Sequence changes in a minibinder against an Algimonas DUF3240 family protein

The target was a DUF3240 family protein from Algimonas, possibly a single domain of it.

Target sequence: MFSNATKLTVIAERLLQDRLIDMLYAGGAKGHTLFDGSGKGEHGDRVGDRASVIHDFTIVQIDAVFGKDHQARKVAEEIAEDVFIDYAGIVYLSPVEVIRAKRF

Starting minibinder sequence: NLKSPAAKAEVYAKLELIKNLLKKGKNITQAEGKEVRRAMIDLIEMAKKAGSPKVAELDAERKKIRKMDPKDAVKEYKELAEKLKKDAGKLMN

Predicted structure:
Amino acid sequence: MFSNATKLTVIAERLLQDRLIDMLYAGGAKGHTLFDGSGKGEHGDRVGDRASVIHDFTIVQIDAVFGKDHQARKVAEEIAEDVFIDYAGIVYLSPVEVIRAKRF
Amino acid sequence: NLKSPAAKAEVYAKLELIKNLLKKGKNITQAEGKEVRRAMIDLIEMAKKAGSPKVAELDAERKKIRKMDPKDAVKEYKELAEKLKKDAGKLMN
């Protein structure tokens, strides 16, 4: 049987990894998945003038599934307000159906 | 950890960037103020990985200044910069 949940995905510079993980768990995440990456990510910042930044950086993707959509939305807003004011990055939500939600 | 020569060089580069931009006083631009705040977040995250006991205090002060216009808050920015320098110095030793 599937249960409805909300997956939060954040993509940002690796230096922010621990901060982002802490925010996810403070917001109710019961676990996360980390994907390491590298590249020249998006340098334009919709909240700042960092489009001319040419610095190479390591990027991480962090996924966390929340049983309550409201929790995921609140955490996503906090990440945008605290982190993405000054850093390039993205956070988005995806509706998902999970089989093992009763073990969350 | 901040004890390797590469980590120390990165810390010093960020501290120097902050110092040089804040010397502009009220002539600091909005873009430069954001560069300072980004370097401060970087230093705080490096301090967290190095086990600093001051991270929560430093981050609370950073959150206060991020809402302040850098032109009107250069003193507050400089004060946090000095705390970051002192903490980083302890972590590099």

All structures and outcomes described here were computed predictions, and none was measured at the bench.

The first round made the substitution Lys14Leu in the binder's first helix, and the variant ranked about level with the starting design. The lysine had made no stable contact with the target, and the leucine only grazed the target's Arg50. So marginal a contact probably offered little to gain, and the starting design remained the parent.

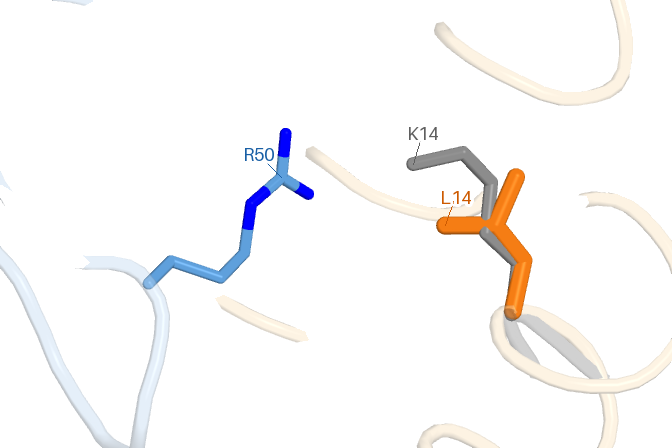
Lys14Leu is shown near the target's Arg50, with the old side chain in gray, the new one in orange and the target in blue. These views use one predicted model apiece and draw its polar contacts as dashes; a bond that most other predictions lack is treated as absent in the text.

Ile65Met, in the third helix, was predicted to improve binding. Neither isoleucine nor methionine held a contact with the target, so the contacts did not explain the gain. A more flexible hydrophobic side chain might have changed how the binder's own helices fitted together, but that was only a guess. This variant became the parent.

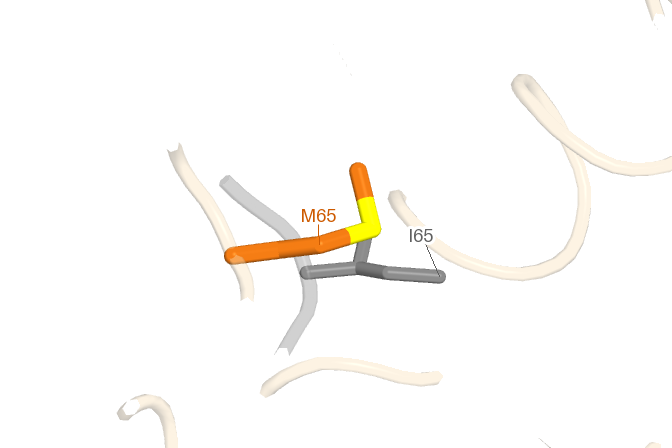
Ile65Met is shown, with no target residue close enough to draw.

Gln30Lys + Leu91Lys, in the second and fourth helices, ranked lower than the parent. Both positions stayed clear of the target before and after, leaving no direct explanation. Replacing a leucine with a charged residue can weaken a helical bundle, though the effects of the two substitutions could not be separated. Neither was kept.

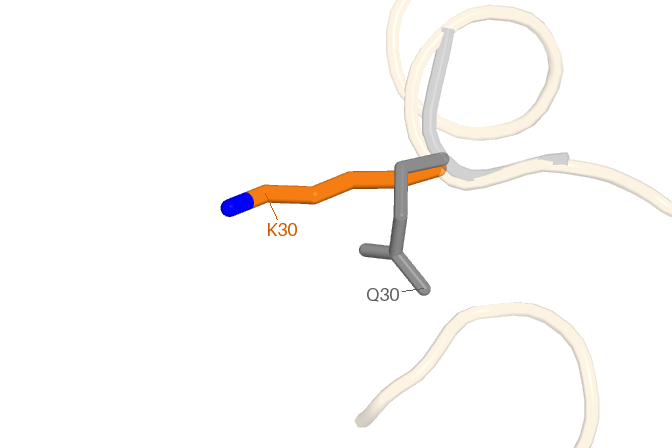
Gln30Lys is shown, with no target residue within drawing range.

Glu45Ala + Asp59Asn was predicted to impair binding severely. In the parent, Glu45 on the second helix and Asp59 on the third had each formed a salt bridge with the target's Arg19, and Glu45 had also rested against that arginine and the target's Leu15. The variant could not be placed reliably on the target. Removing both negative charges plausibly left Arg19 without a partner, although this did not show that each was needed individually. The parent was retained.

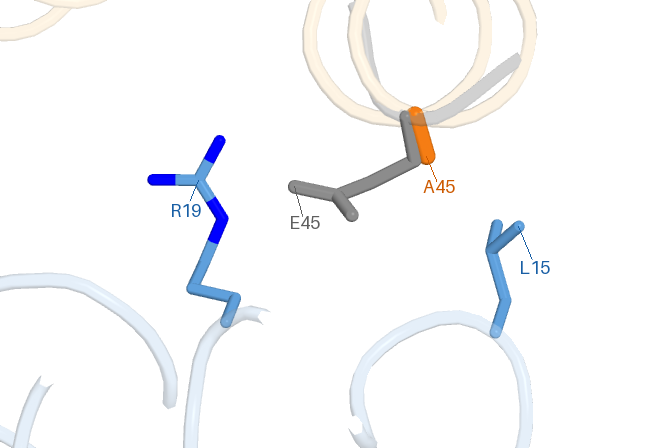
Glu45Ala is overlaid on the earlier design's pose, beside the target's Leu15 and Arg19.

With Tyr12Phe, in the first helix, the ranking was essentially unchanged. The substitution removed a hydroxyl group from a ring that had no lasting contact with the target in either form, and the parent stayed as it was.

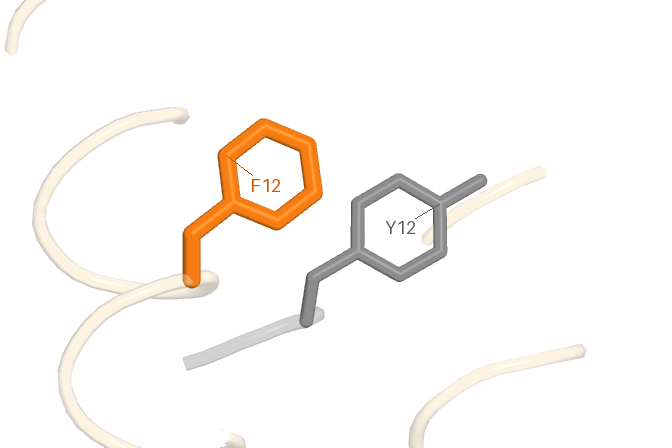
Tyr12Phe is shown, with no target residue near enough to appear.

The next round combined Tyr12Phe + Asp42Val and ranked far higher. Phe12 again stayed off the target and had been neutral alone on the same parent, which pointed to Val42 as the likely cause. Asp42, in the second helix, had lain against the target's Leu15 and hydrogen-bonded to its Tyr87. Valine gave up that bond but kept the Leu15 contact, while the binder's Arg38 gained a hydrogen bond to the backbone of the target's Asp86. Burying a carboxylate beside a leucine means stripping water from a charge, so a small hydrophobic side chain probably suited the spot better. Both substitutions were carried forward.

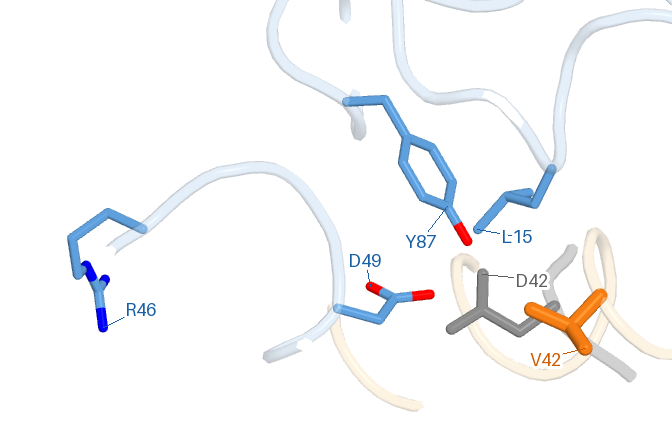
Asp42Val is shown with the target's Leu15, Arg46, Asp49 and Tyr87.

Lys67Tyr, in the loop after the third helix, left predicted binding about the same. The lysine had made no persistent contact, whereas the tyrosine lay against the target's Ile85 and hydrogen-bonded to the backbone of its Glu81. Added contacts thus did not guarantee a better design, and the substitution was not adopted.

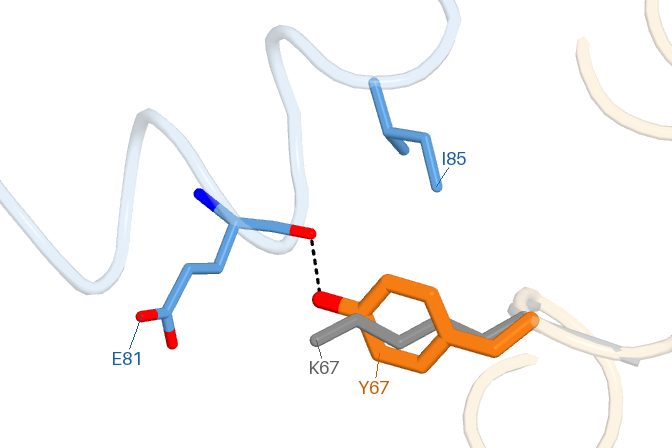
Lys67Tyr is shown beside the target's Glu81 and Ile85.

Lys34Arg, in the second helix, also ranked alongside the parent. The lysine had leaned on the target's Asp86, and arginine did the same while adding a hydrogen bond to that residue's backbone. Either long, positive side chain seemed to suit this acidic neighbor, and lysine stayed.

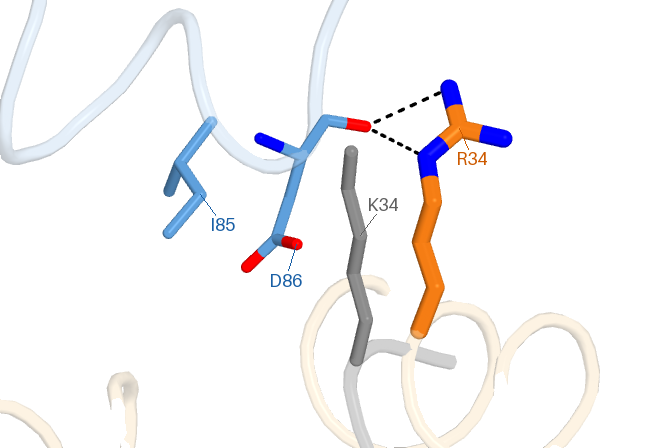
Lys34Arg is shown with the target's Ile85 and Asp86.

For Arg38Trp, in the second helix, the ranking fell steeply. The arginine had formed a salt bridge with the target's Glu13, hydrogen-bonded to the backbone of Asp86 and nestled against Asp86 and Tyr87, while its own backbone bonded to Tyr87. Tryptophan touched the target's Leu15 and Tyr87 but preserved none of the polar interactions. A rigid, neutral ring was apparently a poor replacement for a flexible, charged hydrogen-bond donor, and the variant was dropped.

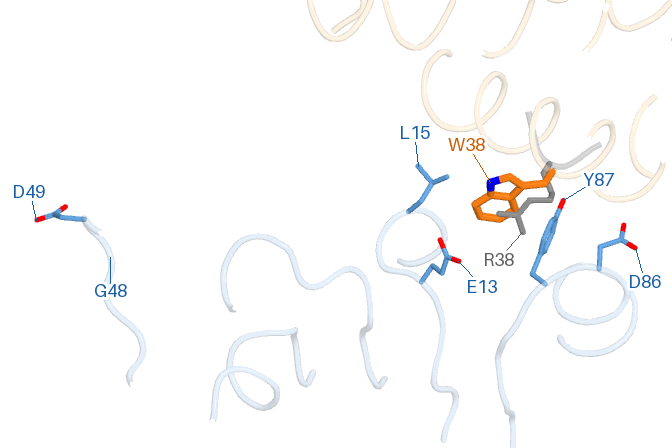
Arg38Trp is shown among target residues including Glu13, Leu15, Asp86 and Tyr87.

Lys54Leu + Arg66Ile, both in the third helix, made no appreciable difference to predicted binding. Position 54 was out of contact either way. Arg66 had lain against the target's Asp82 and formed a salt bridge with it, whereas isoleucine merely brushed the target's Glu81, Asp82, Ile85 and Asp86. That salt bridge therefore looked dispensable, but the parent was not replaced.

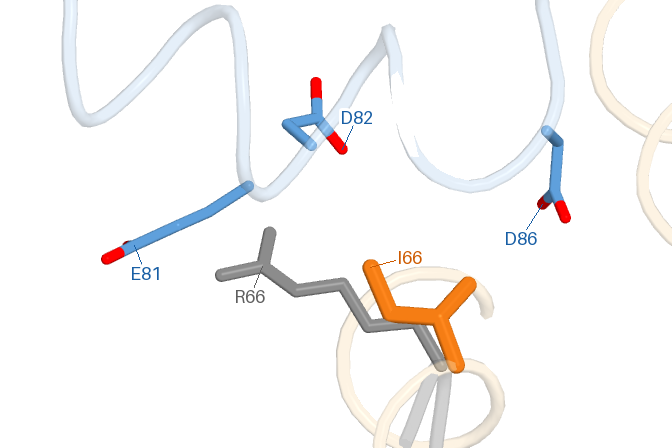
Arg66Ile is shown near the target's Glu81, Asp82 and Asp86.

Pro53Lys + Arg66Ile likewise ranked even with the parent. Position 53, in the loop before the third helix, did not engage the target as either residue. Ile66 now settled against the target's Asp82 and Ile85, again without a salt bridge. The binder's Arg38 also lost its salt bridge to the target's Glu13, suggesting that Arg38 owed its value to more than that pairing. Neither substitution went forward.

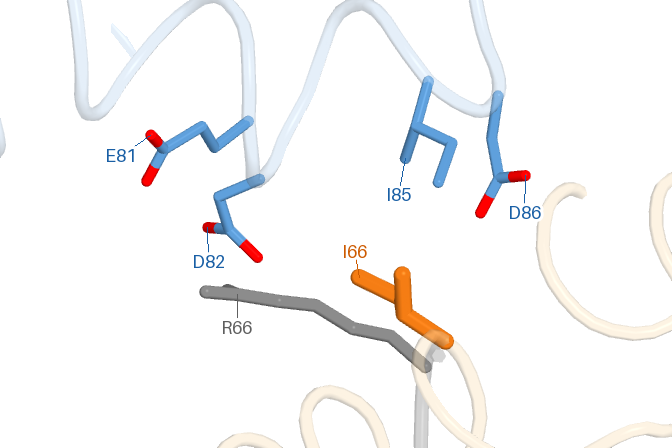
Arg66Ile is shown with the target's Glu81, Asp82, Ile85 and Asp86.

Lys48Leu + Lys67Ala ranked far lower. Lys48, in the second helix, had formed a salt bridge with the target's Asp22, while Lys67 had held no stable contact. No dependable bound arrangement emerged for the variant. Since position 67 had already tolerated tyrosine, losing the charge at 48 was the likelier cause, but neither substitution was tested alone. The parent kept both lysines.

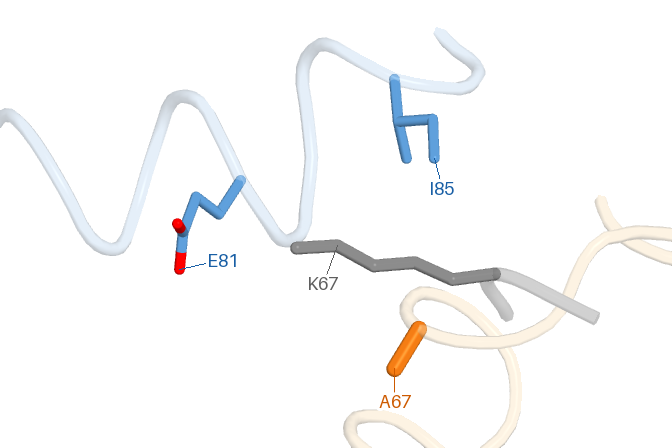
Lys67Ala is overlaid on the earlier design's pose, near the target's Glu81 and Ile85.

Arg38Glu was predicted to impair binding greatly. The parent's arginine had engaged the target's Glu13, Asp86 and Tyr87, but with glutamate the position of the binder on the target became uncertain. The reversal put a negative charge near acidic residues and removed the side chain's ability to donate hydrogen bonds, both probably unfavorable. It was discarded.

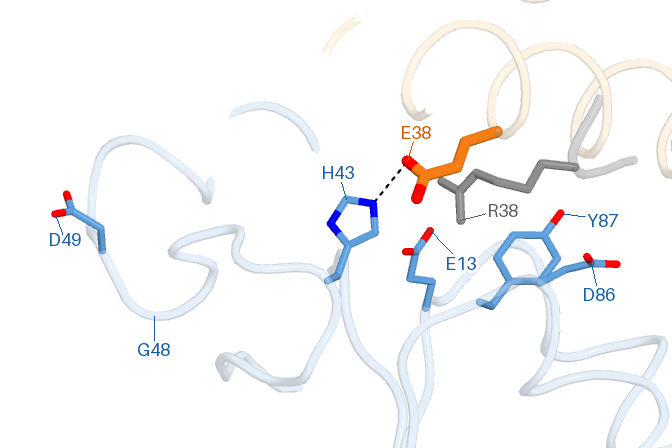
Arg38Glu is shown with surrounding target residues, including Glu13, Asp49, Asp86 and Tyr87.

Asp59Glu + Arg66Ile + Leu91Lys came out lower in the ranking. Glu59 kept the salt bridge with the target's Arg19, but the longer side chain also approached the like-charged target Asp82. Ile66 exchanged arginine's salt bridge for glancing contacts, and position 91 remained off the target. Elsewhere, the binder's Ile41 came to rest on Arg19, and its Lys48 drew near that same positive charge. Arg66Ile had been tolerated in earlier combinations, so suspicion fell on the new charge repulsions or on Leu91Lys, which had appeared in another lower-ranked variant. The cause stayed unresolved, and the parent stood.

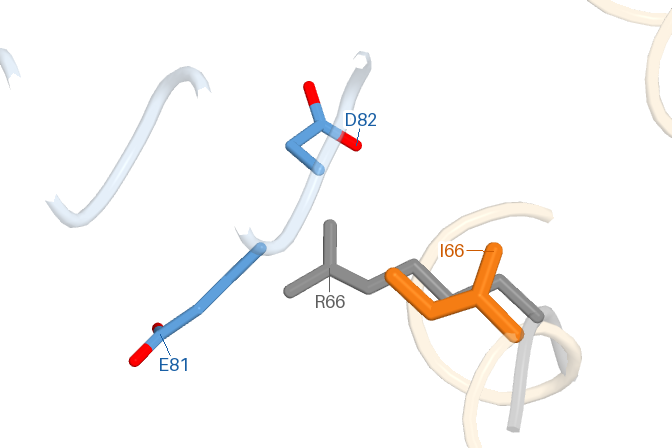
Arg66Ile is shown beside the target's Glu81 and Asp82.

Arg38Met ranked lower than the parent. Methionine preserved both the packing and the backbone hydrogen bond with the target's Tyr87, but lost the interactions with Glu13 and Asp86. Its penalty was milder than that of tryptophan or glutamate, suggesting that a slender, flexible chain did part of arginine's job and the charged tip did the rest. Arginine was retained.

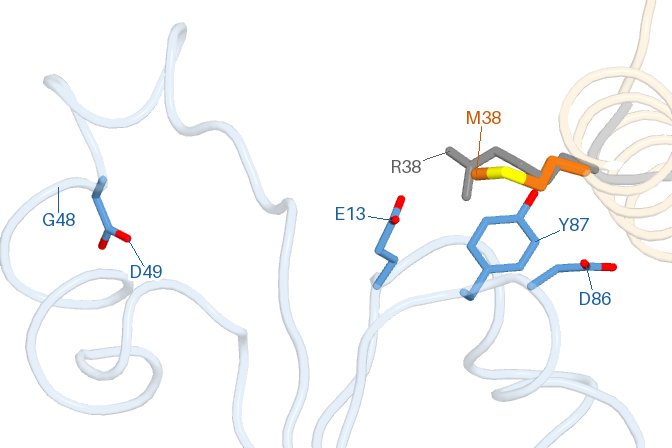
Arg38Met is shown with nearby target residues, including Glu13, Asp86 and Tyr87.

Ser4Asp + Glu45Gly + Lys63Phe was predicted to improve binding. Position 4, in the N-terminal loop, stayed away from the target. Gly45 gave up glutamate's packing and salt bridge with the target's Arg19, while Phe63, in the third helix, lay against the target's Asp82, which lysine had only skimmed. The binder's Arg66 left Asp82 and hydrogen-bonded to the backbone of the target's Glu81, and Lys67 came against the target's Ile85. This rearrangement may have helped, but no single substitution could be credited. Glu45 proved expendable in this setting, with Asp59 still paired to Arg19, which hinted that the earlier Glu45Ala + Asp59Asn variant had suffered from losing Asp59 or both acids together. All three substitutions were kept.

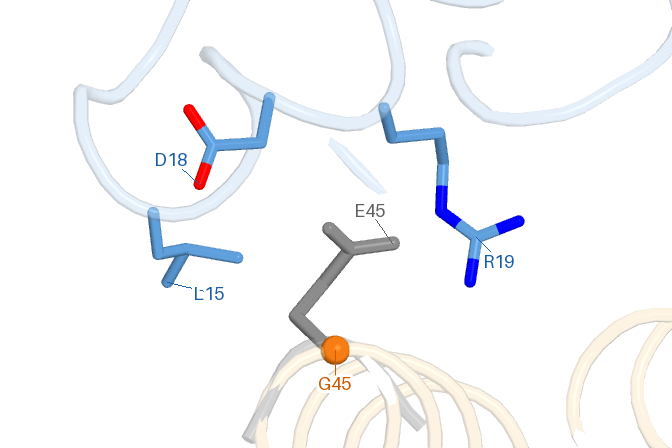
Glu45Gly is shown beside the target's Leu15, Asp18 and Arg19.

That variant was the best design overall, ranking far higher than the start with a confidently predicted interface. It carried Ser4Asp + Tyr12Phe + Asp42Val + Glu45Gly + Lys63Phe + Ile65Met.

Final minibinder sequence: NLKDPAAKAEVFAKLELIKNLLKKGKNITQAEGKEVRRAMIVLIGMAKKAGSPKVAELDAERFKMRKMDPKDAVKEYKELAEKLKKDAGKLMN

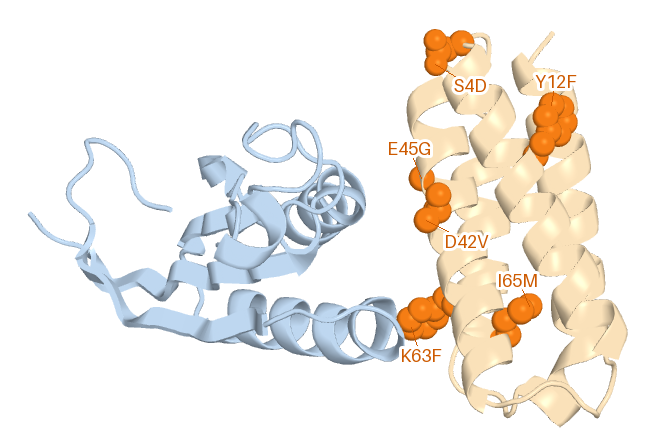
The final complex is shown with the target in pale blue, the binder in pale orange and the side chains that differ from the start as orange spheres.

Against this target, the predictions favored a binder whose second helix combined positive charge with a compact hydrophobic patch. Arginine at 38, meeting the target's Asp86 and Tyr87, outranked every replacement tried. Valine at 42 was preferred to aspartate against the target's Leu15. Beside them, Ile41 covered Tyr87, and Arg37 and a lysine or arginine at 34 met Asp86, although positions 37 and 41 were never varied.

The predictions also favored keeping Lys48 opposite the target's Asp22 and the short acid Asp59 opposite its Arg19, though that evidence came from combined substitutions. Arg62, never varied, paired with the target's Asp82, and Phe63 lay against the same residue. Positions 66 and 67, facing the target's Glu81 and Ile85, were more forgiving and accepted isoleucine and tyrosine, respectively. The changes to avoid were a bulky, uncharged or acidic residue at 38, a return to aspartate at 42, removal of both acids facing Arg19 and, more tentatively, a hydrophobic residue at 48 or a lysine at 91.